# Fitting a nanobody to an acidic sheet

How does a binder grip a surface crowded with carboxylates? This site on a DUF1292 domain-containing protein from Nitunavirus is mostly beta strands, with aspartates and glutamates scattered among hydrophobic side chains. Covering the greasy parts risks stripping water from the charged ones.

Every structure and outcome below is a model's prediction, untested in the lab.

Target sequence: MRMGNKKRGLFSHLILTQYVDEVGNTHKFGTSDAIYDKDGTALDYQVDFEEGDITIEILAFNHLEDRTEEVLFTATEEDLEFFKQMVKDMEHVFTLKRLRKVSSSDTIVEDITGGEQGDE

Starting nanobody: QVQLQESGGGLVQPGGSLRLSCSASGSSYSILRRGWYRQALGKQRELVANIFNSGILFYIDSVKGRFTISRDNAKNMVYLQMNSLKPEDTAVYFCNAKVRSRENPREFFDYWGQGTQVTVSS

In silico complex, binder last:
Amino acid sequence: MRMGNKKRGLFSHLILTQYVDEVGNTHKFGTSDAIYDKDGTALDYQVDFEEGDITIEILAFNHLEDRTEEVLFTATEEDLEFFKQMVKDMEHVFTLKRLRKVSSSDTIVEDITGGEQGDE
Amino acid sequence: QVQLQESGGGLVQPGGSLRLSCSASGSSYSILRRGWYRQALGKQRELVANIFNSGILFYIDSVKGRFTISRDNAKNMVYLQMNSLKPEDTAVYFCNAKVRSRENPREFFDYWGQGTQVTVSS
């Protein structure tokens, strides 16, 4: 029985995985669902709750050579502001894209895009 | 160090099935993906299937629809269910783990089991 939907746990969207080391200690990780680009390249991330970092994984499938290709990037606390800015940029760019589609007139949309210069 | 141990190999007739198992134990390295490779006599070792922590699966074309990779994270087990086996599937099967160092998070290693023989013959 679910205890209700009033509140989600902080990491309820992650797939829990675990690893038992040679002395018997259990290490738990939270892995995201994957997202895909149009070419089938996948991106996911894994949270290490003990170390306090996040490993981003990019996966590509090399069907010519029958292999997987993967690149790993471990983000730490000092990288947080970089990712916050990236999300802000995504929100602005996608909002501007939607406004251009709604307005067939080109005058108002261009005024809204003045933030592209990043005056801050 | 990560230690991998395979089991479940054997002799089977064409069209038959086998289930391979791989246990993992060992050091404090985090495991990023598990996989199965195989090596036929006189040939280079080739990938068969990978399973990543996110649950993404990859299979080479020659085994798609016949083989299924799966895992049990609570037991640190990875499995390869092999159905509709063909003589060309005859090989030594190795499980593999790719791990990340906790001390140097930009270092990673591949670990291999000792291998289990699968023979498909009439």

Numbering runs sequentially along each chain, without an antibody scheme. Each mutant changes the baseline, the best nanobody so far.

## 1. Positions 27 and 52

In the binder's CDR1 loop, Ser27 grazes target Tyr19, Asp21 and Glu22. In CDR2, Phe52 rests on target Leu59 and Thr68. What happens with methionine in place of Ser27 and glycine in place of Phe52?

Prediction: The modelled interaction gets weaker, and no reliable pose emerges. Losing the aromatic ring is a plausible cause, though methionine may contribute.

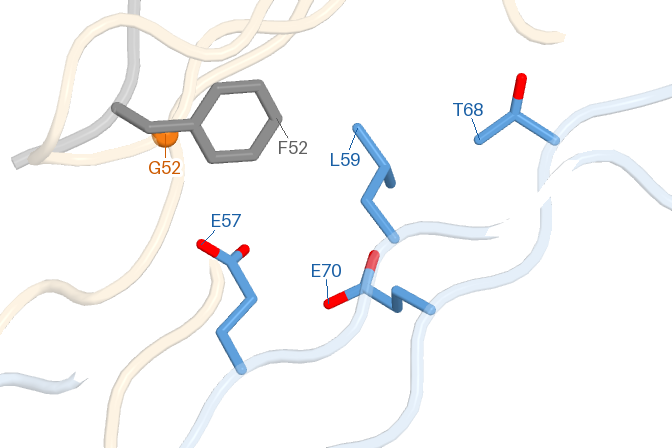
Glycine in place of Phe52 near target Leu59 and Thr68, with old side chains gray, new ones orange and target residues blue. Here and below, any dashes link polar atoms that lie close in one sampled model; the text goes by what most predictions agree on, which may be fewer bonds.

## 2. Positions 30 and 106

Ser30 in CDR1 brushes target Phe29, while Arg106 in CDR3 skims target Phe73 and Thr74. How about threonine in place of Ser30 and valine in place of Arg106?

Prediction: This mutant is far less likely to bind, by the model, and its placement is uncertain. Such light original contacts do not explain the drop.

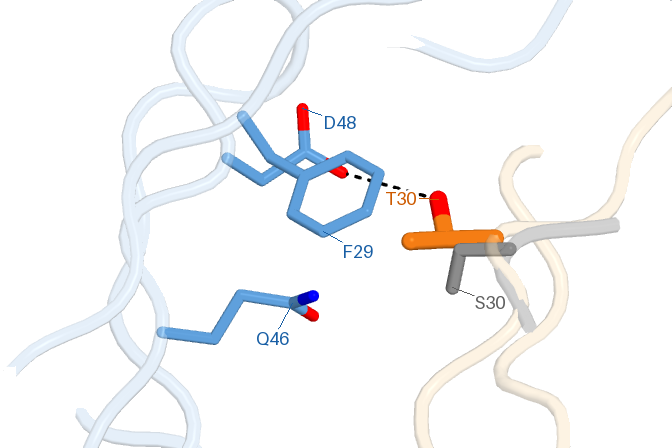
Threonine in place of Ser30, with target Phe29, Gln46 and Asp48.

## 3. Positions 32 and 108

Leu32 in CDR1 and Phe108 in CDR3 both lean on target Leu72. What follows from proline in place of Leu32 and histidine in place of Phe108?

Prediction: Binding becomes less likely, by the model, which cannot settle on a pose. Proline may distort the loop, or the more polar histidine may suit leucine poorly.

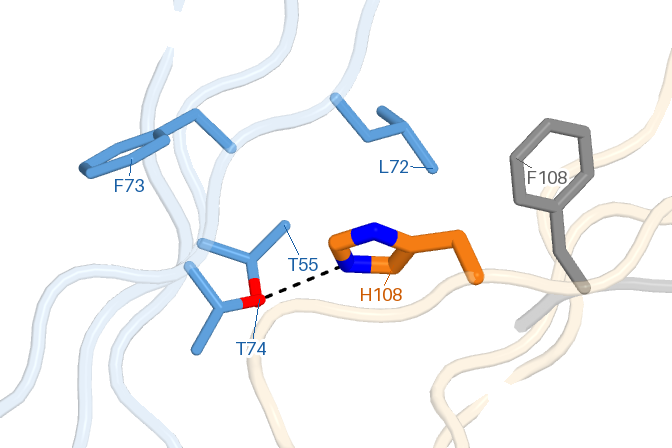
Histidine in place of Phe108, beside target Leu72 and Phe73.

## 4. Positions 29 and 54

Tyr29 in CDR1 just reaches target Tyr19, and Ser54 in CDR2 hydrogen-bonds to target Asp44. What about leucine in place of Tyr29 and arginine in place of Ser54?

Prediction: The modelled interaction gets much weaker, with no trustworthy pose. Arginine may be too bulky here despite its complementary charge, but the two changes cannot be separated.

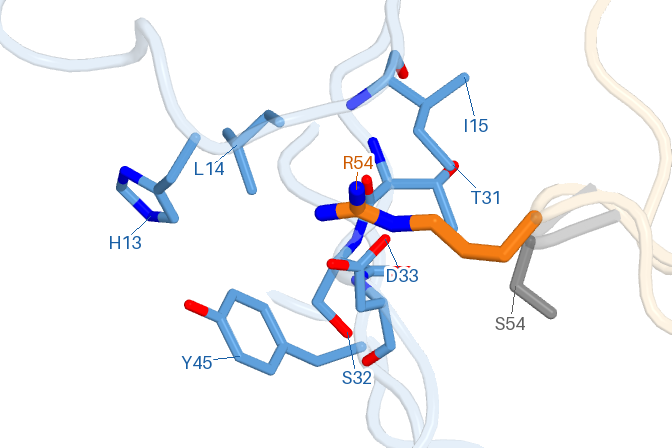
Arginine in place of Ser54, overlaid on the baseline pose near target Thr31, Asp33 and Tyr45.

## 5. Positions 26 and 54

Gly26 in CDR1 shares a backbone hydrogen bond with target Glu22, and Ser54 still sits against target Asp44. What comes of serine in place of Gly26 and alanine in place of Ser54?

Prediction: The modelled interaction gets stronger, and both changes enter the baseline. Ser26 lightly touches target Tyr19 and Asp21, while Ala54 nestles against target Asp33, Ala34 and Asp44. Elsewhere, binder Asn53 gains a hydrogen bond to that Asp44, and binder Lys98 loses its salt bridge to target Glu70. A snug methyl group may help, but neither change earns sole credit.

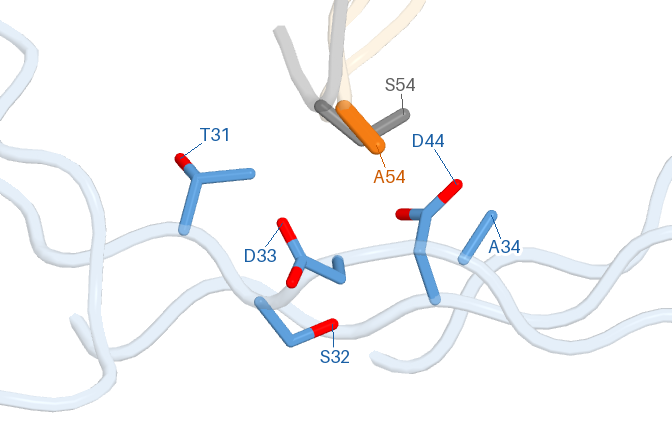
Alanine in place of Ser54, with target Asp33, Ala34 and Asp44.

## 6. Position 30

Ser30 now lies against target Phe29 and hydrogen-bonds to target Asp48. What does valine in place of Ser30 do?

Prediction: The nanobody is more likely to bind, by the model, so valine stays. It gives up the hydrogen bond but still meets Phe29, whose ring probably suits a nonpolar neighbor. Binder Lys98 also regains its salt bridge, and the CDR1 backbone bonds to target Glu22.

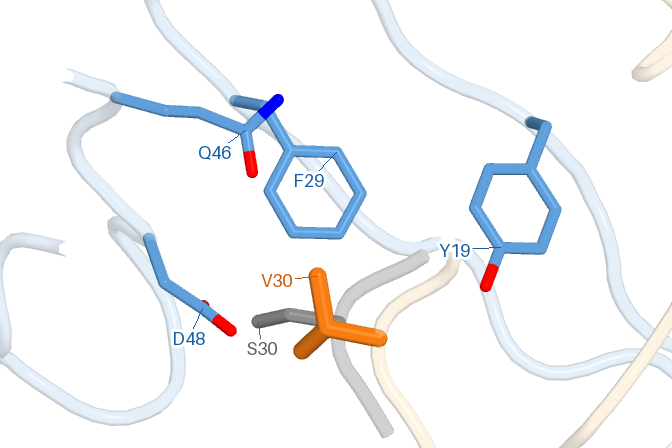
Valine in place of Ser30, near target Phe29 and Asp48.

## 7. Positions 53 and 58

In CDR2, Asn53 contacts target Glu57, partly through a backbone hydrogen bond, and Phe58 covers target Phe61, Arg67 and Thr68. How do leucine in place of Asn53 and aspartate in place of Phe58 fare?

Prediction: Together they strengthen the modelled interaction and are carried forward. Leu53 keeps the Glu57 contacts and adds target Gln46, while Asp58 hydrogen-bonds to the side chain and backbone of target Thr68. Either could explain the gain, which comes despite losing the bonds just gained with target Glu22 and Glu70.

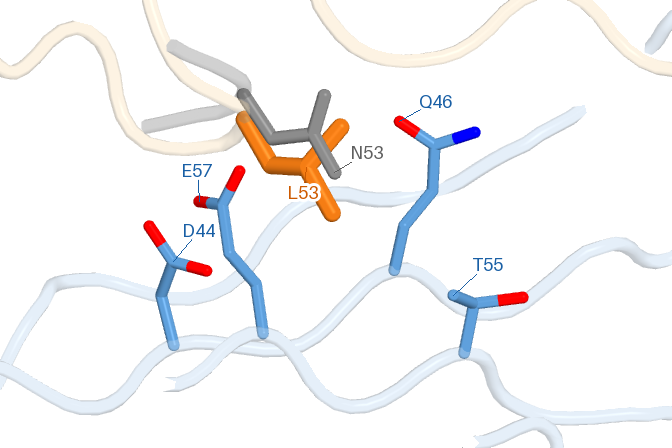
Leucine in place of Asn53, beside target Gln46 and Glu57.

## 8. Positions 102 and 106

In CDR3, Arg102 bonds to target His27 and forms a salt bridge with target Glu51. Arg106 pairs with target Asp79 and contacts target Phe73 and Thr74. What about lysine in place of Arg102 and asparagine in place of Arg106?

Prediction: By the model, binding is more likely, and the baseline takes both. Lys102 lies against Glu51, while Asn106 fits against Phe73 and Thr74, keeping a hydrogen bond to the latter's backbone. Both salt bridges vanish, suggesting that fit matters more than charge pairing here. Binder Ser26 and Ile31 also gain backbone hydrogen bonds to target Asp21 and Gln46, respectively.

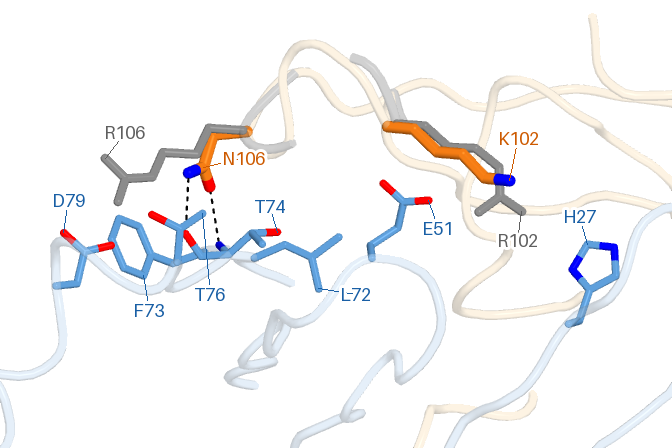
Lysine in place of Arg102 and asparagine in place of Arg106, with target Glu51, Phe73 and Thr74.

## 9. Positions 30 and 100

Val30 now rests on target Asp48, and Arg100 in CDR3 forms a salt bridge with target Asp53. What happens with asparagine in place of Val30 and tyrosine in place of Arg100?

Prediction: The modelled interaction weakens. Each new residue hydrogen-bonds to its predecessor's partner, but bonds to target Asp21 and Glu22 disappear. Neutral tyrosine may be a poor substitute for a positive charge.

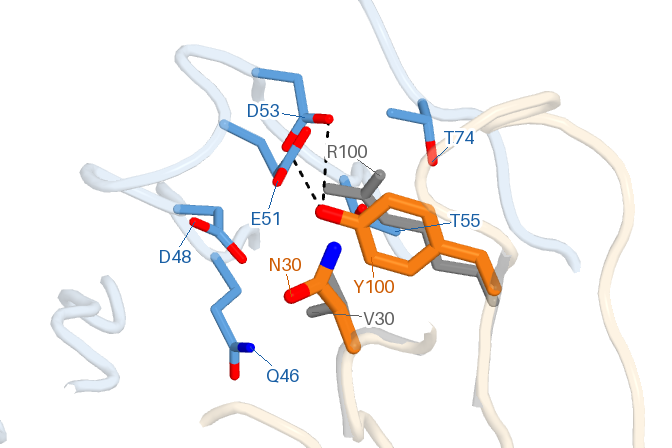
Asparagine in place of Val30 and tyrosine in place of Arg100, near target Asp48 and Asp53.

## 10. Positions 30 and 100 again

From the same contacts with target Asp48 and Asp53, how about isoleucine in place of Val30 and tyrosine in place of Arg100?

Prediction: The modelled interaction is far weaker than the baseline's. Ile30 makes only glancing contact, and Tyr100 lies on target Thr74 instead of Asp53. Only position 30 differs from the previous mutant, so isoleucine seems to fit worse than asparagine, at least alongside tyrosine.

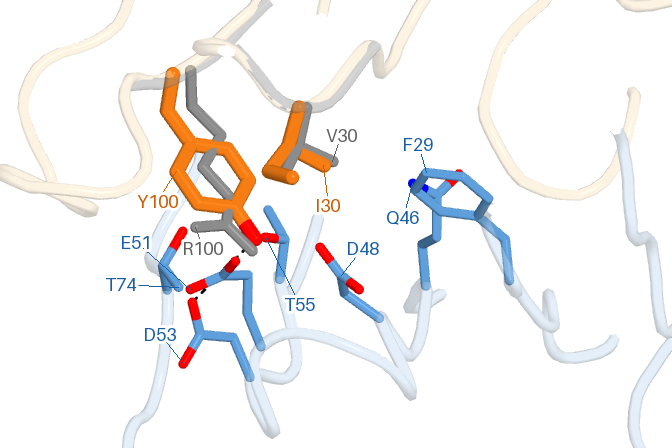
Isoleucine in place of Val30 and tyrosine in place of Arg100, with target Asp48, Asp53 and Thr74.

## 11. Position 108

Phe108 presses against target Leu72 and Phe73. What does threonine in place of Phe108 do?

Prediction: Binding is about as likely, by the model, and the baseline stands. Thr108 still reaches Leu72, so the ring's contact with Phe73 appears dispensable.

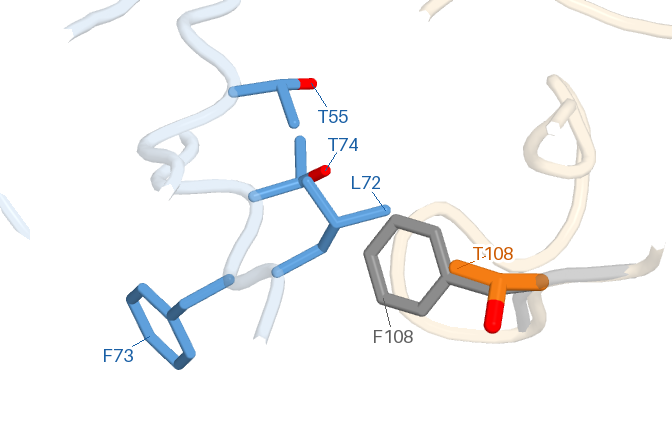
Threonine in place of Phe108, beside target Leu72 and Phe73.

## 12. Position 27

Ser27 now brushes target Asn25. What follows from aspartate in place of Ser27?

Prediction: The modelled interaction is essentially unchanged, and serine stays. Aspartate makes the same faint contact, probably leaving its charge in water.

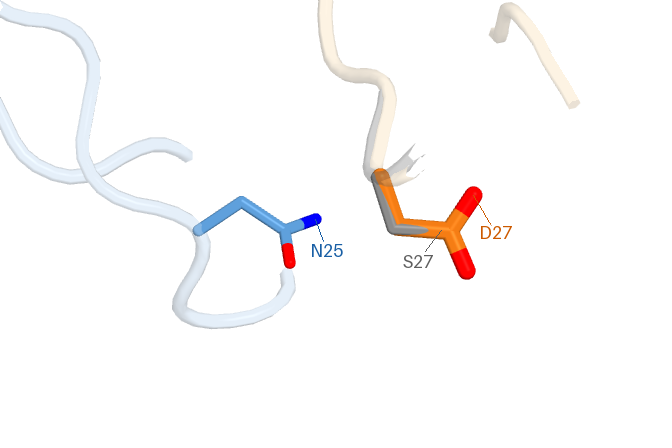
Aspartate in place of Ser27, near target Asn25.

## 13. Positions 26 and 54 again

Ser26 has a backbone hydrogen bond to target Asp21, and Ala54 sits among target Asp33, Ala34 and Asp44. What about glycine in place of Ser26 and serine in place of Ala54?

Prediction: Restoring these starting residues weakens the modelled interaction. Ser54 keeps alanine's contacts and adds a hydrogen bond to Asp44. However, Gly26 bonds to target Tyr19 instead, and binder Ser23 and Ser25 lose contacts with target Glu22 and Asp21. That hints at position 26, without isolating it.

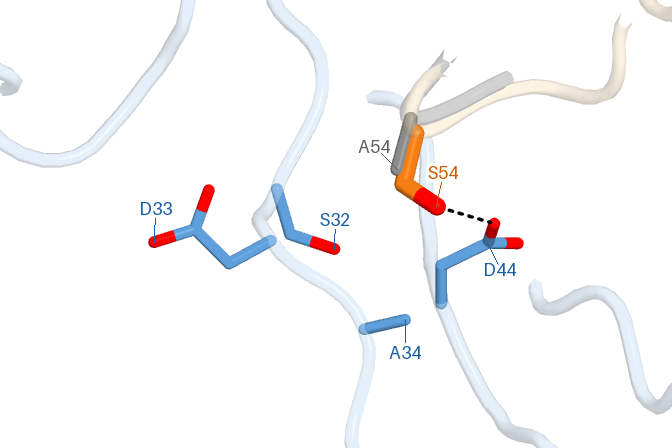
Serine in place of Ala54, with target Asp33, Ala34 and Asp44.

## 14. Position 33

Arg33 in CDR1 lies along target Glu70 and forms a salt bridge with it. How does lysine in place of Arg33 fare?

Prediction: The mutant is less likely to bind, by the model. Lys33 keeps the bridge, and binder Lys98 adds another, but the packing on Glu70 goes, as does binder Ile31's bond to target Gln46. Arginine's broad, flat tip probably supplies a fit that charge alone cannot.

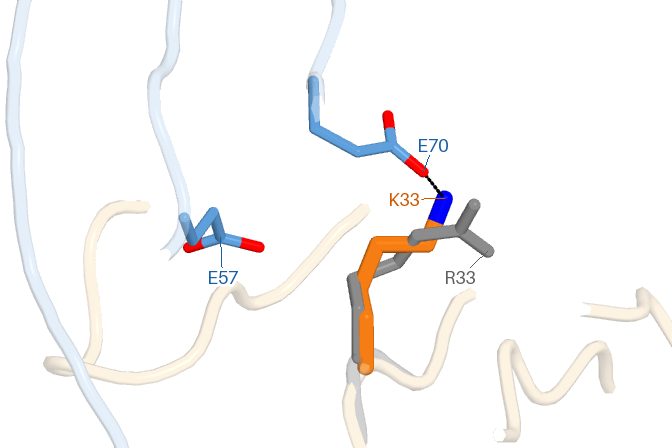
Lysine in place of Arg33, beside target Glu57 and Glu70.

## 15. Positions 27 and 53

Ser27 grazes target Asn25, while Leu53 spans target Tyr45, Gln46 and Glu57. What comes of tyrosine in place of Ser27 and arginine in place of Leu53?

Prediction: A much weaker modelled interaction results. Tyr27 hardly engages, Arg53 retains only Gln46, and CDR1 loses contacts with target Asp21, Gln46 and Asp48. Lost leucine packing seems the likelier cause, though tyrosine may contribute.

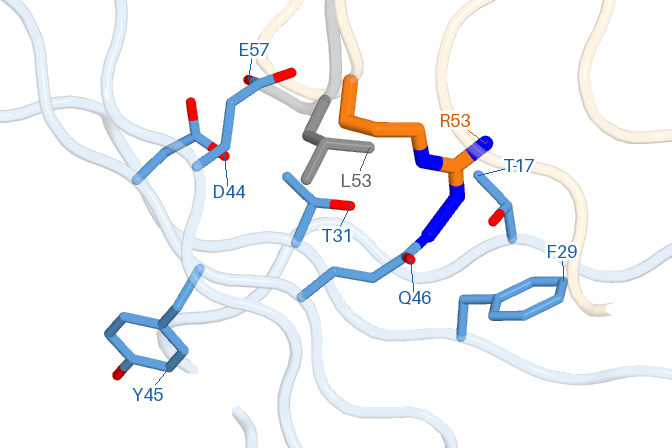
Arginine in place of Leu53, near target Tyr45, Gln46 and Glu57.

## What this target wants

The best design is mutant 8, whose modelled interaction is far stronger than the starting nanobody's. It carries Ser26, Val30, Leu53, Ala54, Asp58, Lys102 and Asn106.

Final sequence: QVQLQESGGGLVQPGGSLRLSCSASSSSYVILRRGWYRQALGKQRELVANIFLAGILDYIDSVKGRFTISRDNAKNMVYLQMNSLKPEDTAVYFCNAKVRSKENPNEFFDYWGQGTQVTVSS

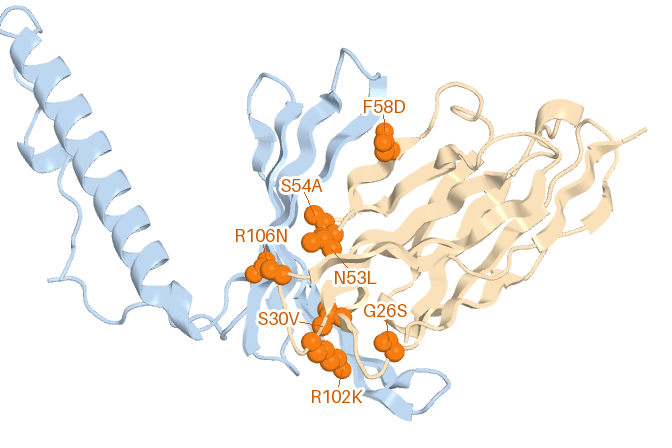
The final complex, with the target pale blue, the binder pale orange and side chains that differ from the start as orange spheres.

The predictions favor a largely nonpolar CDR2, with aromatic Phe52, aliphatic Leu53 and small Ala54, flanked by Asp58 bonding to target Thr68. In CDR1 they favor Ser26 and a compact, hydrophobic Val30, and in CDR3, Lys102 and Asn106 over arginines. Of the retained changes, only Val30 was tested alone.

Arginine is favored at binder position 33, facing target Glu70, and probably at 100, facing target Asp53. Binder position 27 tolerates aspartate, and 108 tolerates threonine.

Paired changes argue, less directly, against glycine at 52, proline at 32, threonine or isoleucine at 30, and arginine at 53 or 54. Even on this acidic surface, the predictions favor close fit over extra positive charge.